Mutating a minibinder against a Slackia PIN domain nuclease

A phenylalanine stands out on one helix of our target, a PIN domain nuclease from Slackia. With neighbouring leucines, its aromatic ring forms a hydrophobic patch beside the target's C-terminal strand.

Target sequence: MRLLLDTNALIDLFGRRQLFFADCERLMLMRLFGDAELWTSAKSYTDVFYVLKKPLGSEAVQRMFSKSMEYLNVCSIDGADIARAASLEWPDFEDCLVSVAAEKIKADYILTRDVRGFSASKIPACSATEFFEEYGRSKGVFYDVEG

Starting binder, 83 residues: MEKRITIMRNDLREALELIEEMSEILEDLLELAEEIGGDEELRREIEKLRQEIERAFTDKLKEYVRERIKDSSDFEIRERLRR

Here is the predicted structure of the unmutated complex.
Amino acid sequence: MRLLLDTNALIDLFGRRQLFFADCERLMLMRLFGDAELWTSAKSYTDVFYVLKKPLGSEAVQRMFSKSMEYLNVCSIDGADIARAASLEWPDFEDCLVSVAAEKIKADYILTRDVRGFSASKIPACSATEFFEEYGRSKGVFYDVEG
Amino acid sequence: MEKRITIMRNDLREALELIEEMSEILEDLLELAEEIGGDEELRREIEKLRQEIERAFTDKLKEYVRERIKDSSDFEIRERLRR
């Protein structure tokens, strides 16, 4: 199963020390267990750098990106993707481009804090919390991190 | 049938730290291969070693995580024994 994290979900995953959402830990456990692949778009890395550069410093953010290559798959963004996203004329071009990336990798879900931004997406969007609730209900599998 | 995959937070953290350490080793091997340059056979052997290390580490990491995962399938048995 392929889960594509939008920019805000990616920030949540990187900032585990600052954001203690059990869902980020569940995603890492699900990935380590082998039940999911975690994806994001190359575009989201530039956004994360812009957001985190000032509080963390450029060098620390780039080291974080290098380490993330071990647990995240990154969808490339090319000129054809830009042309396609522009032709769809979503109110939020950045969300549209994330949706285009999700289609390219044939993602099962887009994970986002703002599901409404993806209402026109062909790939279904949900929060990480909603994903784990539905996955547990439909598959009977739950991921827990204790201690 | 319900299945709970449970890990202690410290064990998850250790698993993630092991991933980071292996990433550093694999990067060092890539840098070494680049510095060697003109010896194509040696570069090929280093890449082969890198792939072998990555595969072996991946297998060991999965085993490490599975050994620390608790399976709740025994919950019903324990409830019976409590009665």

Every structure here, and every effect on binding, is computed rather than measured. Residues belong to the binder unless marked as the target's.

The binder's first strand pairs with that target strand through backbone hydrogen bonds, placing Ile5 against target Leu29, Phe33 and Tyr143. Its first helix runs from Arg9, beside target Glu25, toward target Lys67 and Glu70, while its second helix meets target Leu32. Each round mutates the best design so far, which we call the template.

Round 1 combines Ile5Arg with Glu27Asp, and the pair scores below the template. Arginine keeps the strand pairing, forms a salt bridge with target Asp35 and hydrogen bonds to target Tyr143, but gives up isoleucine's contact with target Leu29. In the first helix, Glu27 grazes target Ser66, whereas aspartate has no consistent partner. A charge in the hydrophobic patch may be costly, though the two effects cannot be separated.

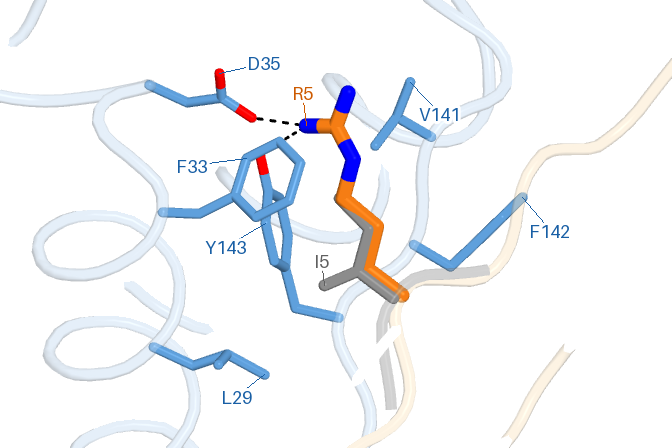
Ile5Arg near target Leu29, Phe33, Asp35 and Tyr143, with the old side chain gray, the new one orange and target residues blue. These views use one predicted model apiece and draw its polar contacts as dashes; the description keeps to bonds found in a majority of the models.

Round 2 tries Glu27Val, which is predicted to be beneficial. Where glutamate only skims target Ser66, valine rests against target Ser66 and Lys67. Nearby, Glu24 gains a salt bridge with target Arg63, and Leu26 meets target Glu70 as Ile19 leaves it. A compact nonpolar side chain seems to seat this stretch of helix better. Val27 joins the template.

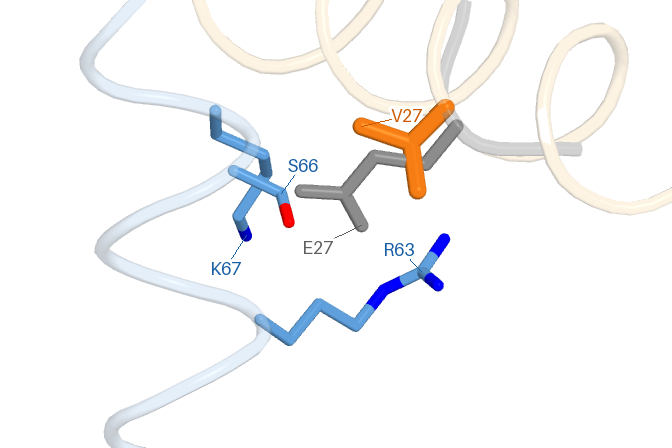
Glu27Val with target Arg63, Ser66 and Lys67, the old binder overlaid on the new pose.

In round 3, Arg4Ala and Ser23Glu together score far below the template. Arg4, on the strand, normally lies against target Phe142 and pairs with target Asp144. Ser23, in the first helix, touches target Lys67 and hydrogen bonds to its backbone. The variant cannot be placed reliably on the target, so there are no new contacts to interpret.

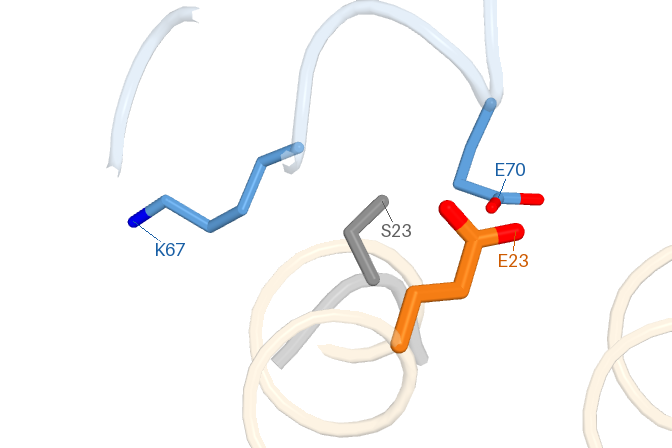
Ser23Glu overlaid on the earlier pose, with target Lys67 and Glu70.

Round 4 brings Ala15Ile and Ile69Leu, a combination predicted to be strongly deleterious. Ala15, in the first helix, lightly touches target Leu32, and the loop residue Ile69 covers target Leu29 and Phe33. Neither replacement holds a lasting contact. The second helix gains salt bridges while the first loses contacts, suggesting that the binder shifts. Either mutation could be responsible.

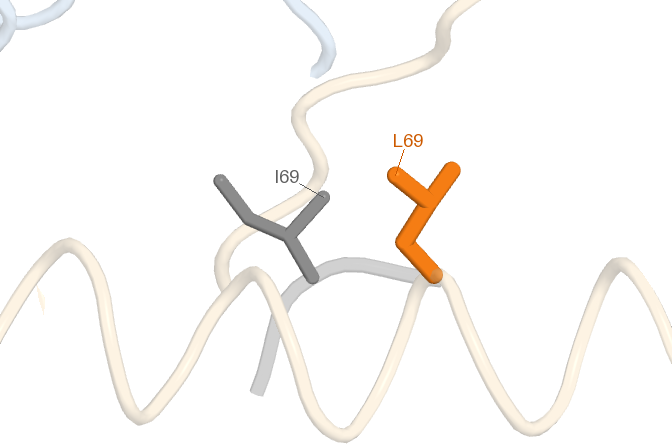
Ile69Leu, the old binder overlaid on the new pose, with no target residue close enough to draw.

Round 5 takes Ser23Glu alone, and it scores far below the template. Serine's contacts with target Lys67 give way to a carboxylate beside target Glu70, and the bridge from Glu24 to target Arg63 disappears. Repulsion between like charges is a likely cause, perhaps with crowding. This mutation could account for the large drop in round 3, leaving the effect of Arg4Ala unknown.

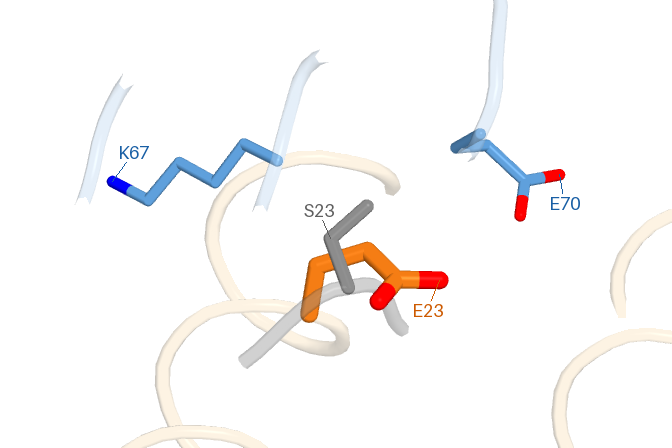
Ser23Glu beside target Lys67 and Glu70.

For round 6, Lys3Ser with Met22Ile is predicted to be highly deleterious. In the template, the backbone of Lys3 pairs with target Gly140 and Phe142, and Met22 in the first helix leans on target Glu70. No trustworthy arrangement emerges for the variant. Serine could in principle make the same backbone bonds, so the contacts leave the cause open.

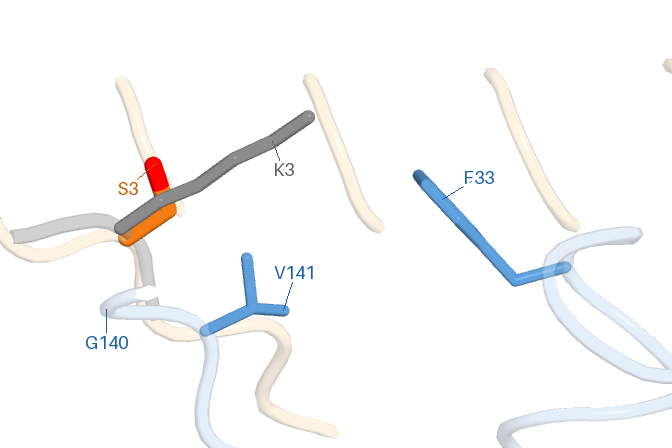
Lys3Ser with target Phe33, Gly140 and Val141.

Glu20Leu, in round 7, scores below the template. This first-helix glutamate lies along target Lys67 and forms a salt bridge with it. Leucine touches target Tyr71 instead, and that nonpolar contact apparently does not repay the lost charge pair.

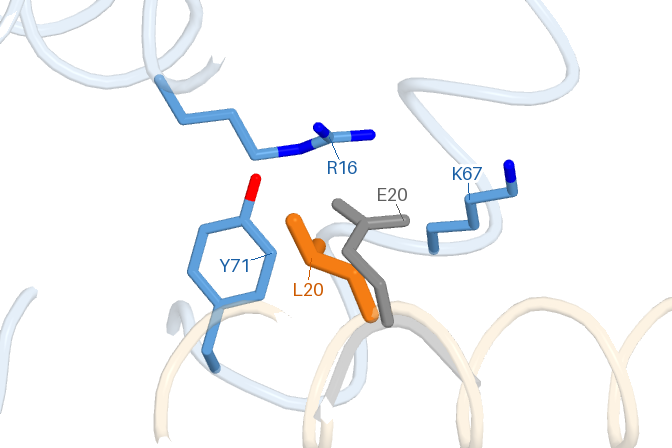
Glu20Leu among target Arg16, Lys67 and Tyr71.

Round 8 makes Glu24Tyr, which is predicted to be deleterious. Glu24 bridges from the first helix to target Arg63 and Lys67, whereas tyrosine merely brushes the lysine. Asp28 also loses its bridge to target Arg63. A bulky neutral ring seems a poor substitute for an acid between these basic residues.

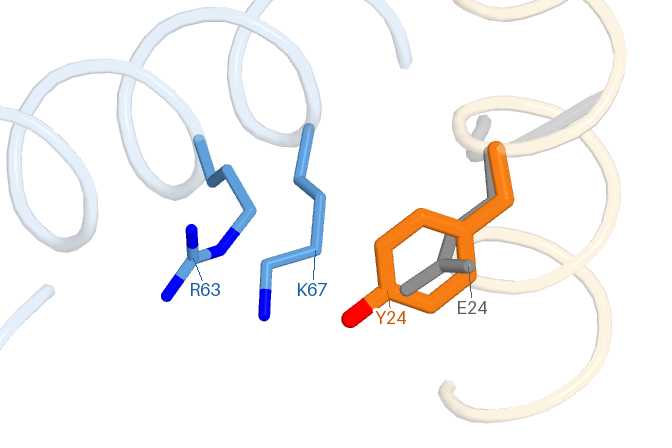
Glu24Tyr with target Arg63 and Lys67.

With Leu61Phe in round 9, the design scores far below the template. Leu61, in the second helix, sits against target Leu32, and the phenylalanine variant has no dependable placement. The larger, rigid ring may fit badly at the interface or disturb the binder's own core.

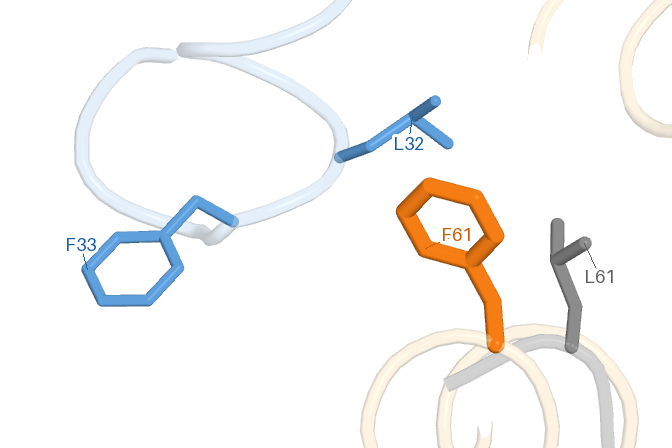
Leu61Phe overlaid on the earlier pose, with target Leu32 and Phe33.

Round 10 tests Glu20Ala, and the change is predicted to be deleterious. Alanine cannot form glutamate's salt bridge with target Lys67 and hardly reaches that residue. Since both a small and a large nonpolar replacement fall short, the charge is probably what matters here.

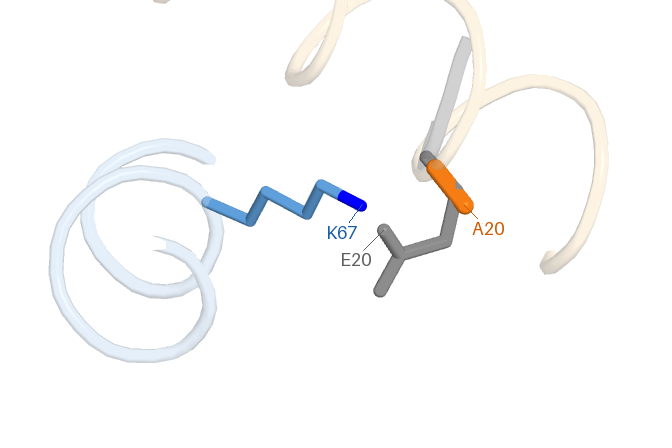
Glu20Ala beside target Lys67.

In round 11, Val65Leu scores above the template. Both side chains reach from the second helix to target Leu32, so the contacts alone do not explain the gain. Leucine may fill the space better, and it generally suits a helix better than the beta-branched valine. The template now carries Val27 and Leu65.

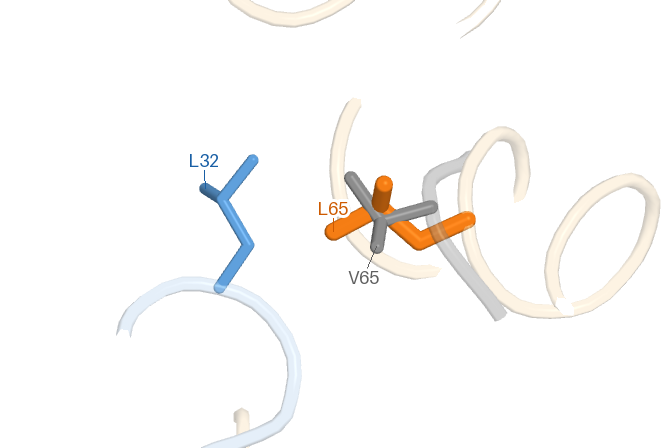
Val65Leu beside target Leu32.

Round 12 introduces Arg9Asn, predicted to be strongly deleterious. At the start of the first helix, Arg9 forms a salt bridge with target Glu25 and hydrogen bonds to the backbone of target Val145 and Gly147, while its own backbone pairs with target Glu146. The variant yields no reliable complex. Asparagine, short and neutral, presumably cannot span the target's helix and strand as arginine does.

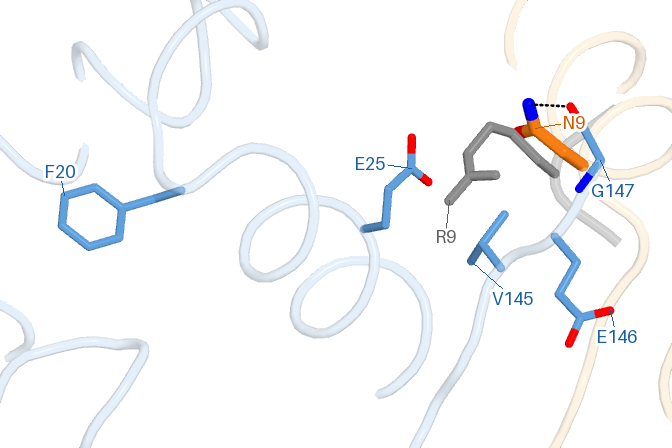
Arg9Asn with target Glu25, Val145, Glu146 and Gly147.

Asp28Gly, the mutation of round 13, scores below the template. Glycine removes a salt bridge to target Arg63 and makes no stable contact of its own. Along the same helix, Glu24 loses its bridge to that arginine, and Met22 and Ser23 lose contacts too. Both the missing charge and glycine's flexibility may contribute.

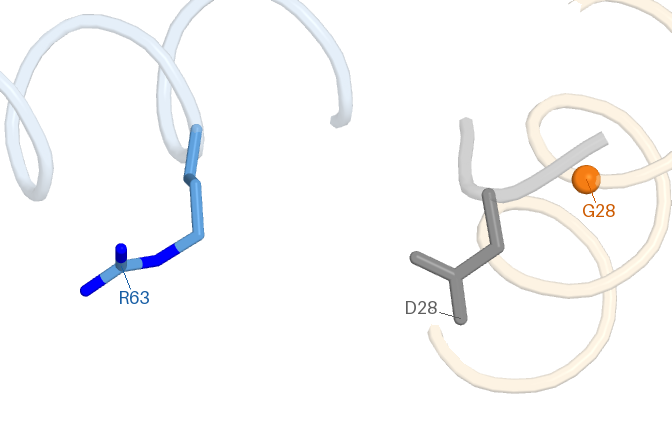
Asp28Gly beside target Arg63.

Round 14 makes Ile5Ala, and the result scores far below the template. The backbone bonds to target Phe142 and Asp144 survive, but the side-chain contacts with target Leu29, Phe33 and Tyr143 vanish, and Ile69 also leaves target Leu29. Strand pairing appears insufficient without a side chain to fill the patch. Arginine retains some of those contacts, which may explain the milder drop in round 1.

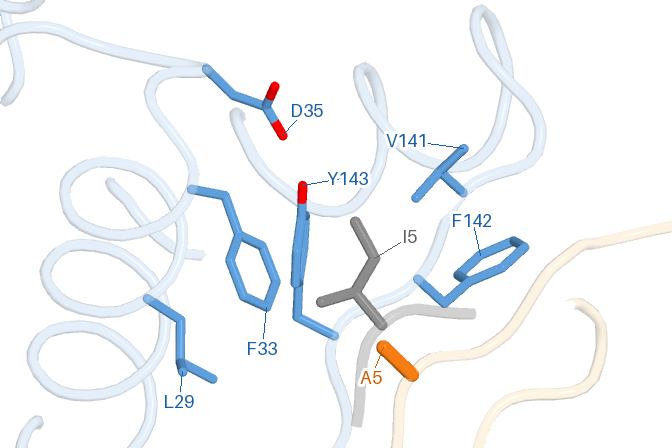
Ile5Ala among target Leu29, Phe33, Phe142 and Tyr143.

Round 15 pairs Ser23Ala with Arg50Lys, and together they are predicted to be beneficial. Serine at this stage touches only target Lys67, while alanine meets target Glu70 as well. In the second helix, Arg50 has a marginal contact with target Glu70 that lysine does not keep. Elsewhere, Ile7 gains contact with target Val145. A snug fit for alanine is plausible, but neither mutation is tested alone. Both enter the template.

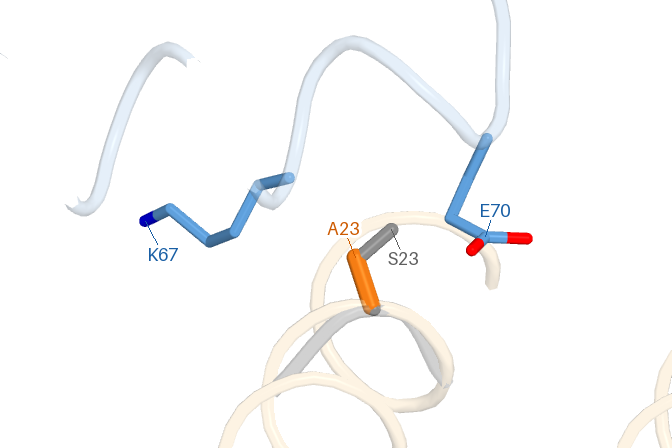
Ser23Ala with target Lys67 and Glu70.

In round 16, Arg78Tyr is predicted to be roughly neutral. The position lies in the third helix, where neither side chain keeps contact with the target, which probably explains why so different a residue matters so little. The template retains arginine.

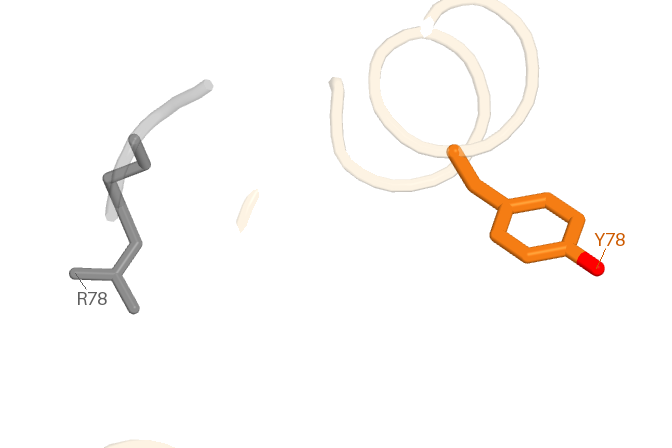
Arg78Tyr, the old binder overlaid on the new pose, with no target residue near enough to draw.

The best design overall comes from round 15 and carries Ser23Ala, Glu27Val, Arg50Lys and Val65Leu. It scores far above the start, and its interface is predicted with confidence.

Final sequence: MEKRITIMRNDLREALELIEEMAEILVDLLELAEEIGGDEELRREIEKLKQEIERAFTDKLKEYLRERIKDSSDFEIRERLRR

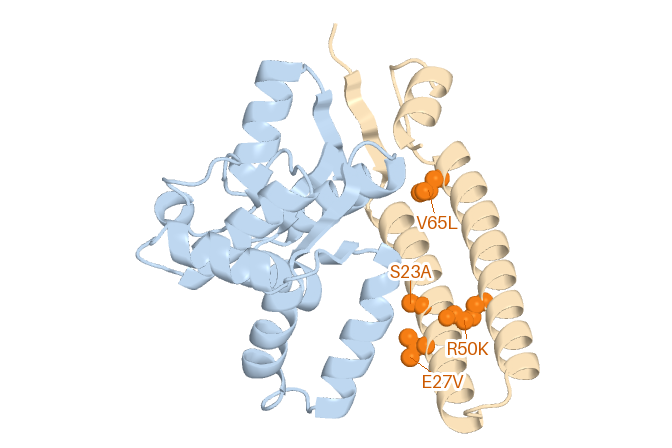
The final complex, target pale blue and binder pale orange, with side chains that differ from the start as orange spheres.

Against this target, the predictions favor a strand, binder positions 3 to 7, paired with the target's C-terminal strand. They favor a substantial hydrophobic side chain such as isoleucine at position 5, against target Leu29, Phe33 and Tyr143, and arginine at position 9 to reach target Glu25 and the nearby backbone. Aliphatic residues cover the rest of the patch: leucines at 61 and 65 suit the area around target Leu32, and Ile69, never mutated alone, lies against target Leu29 and Phe33.

Along the first helix, the predictions favor compact nonpolar residues close to the target, valine at 27 and probably alanine at 23, with acids at 20, 24 and 28 facing target Lys67 and Arg63. They disfavor removing those acids, adding one at 23 beside target Glu70, shortening the side chains at 5 or 9, and putting phenylalanine at 61.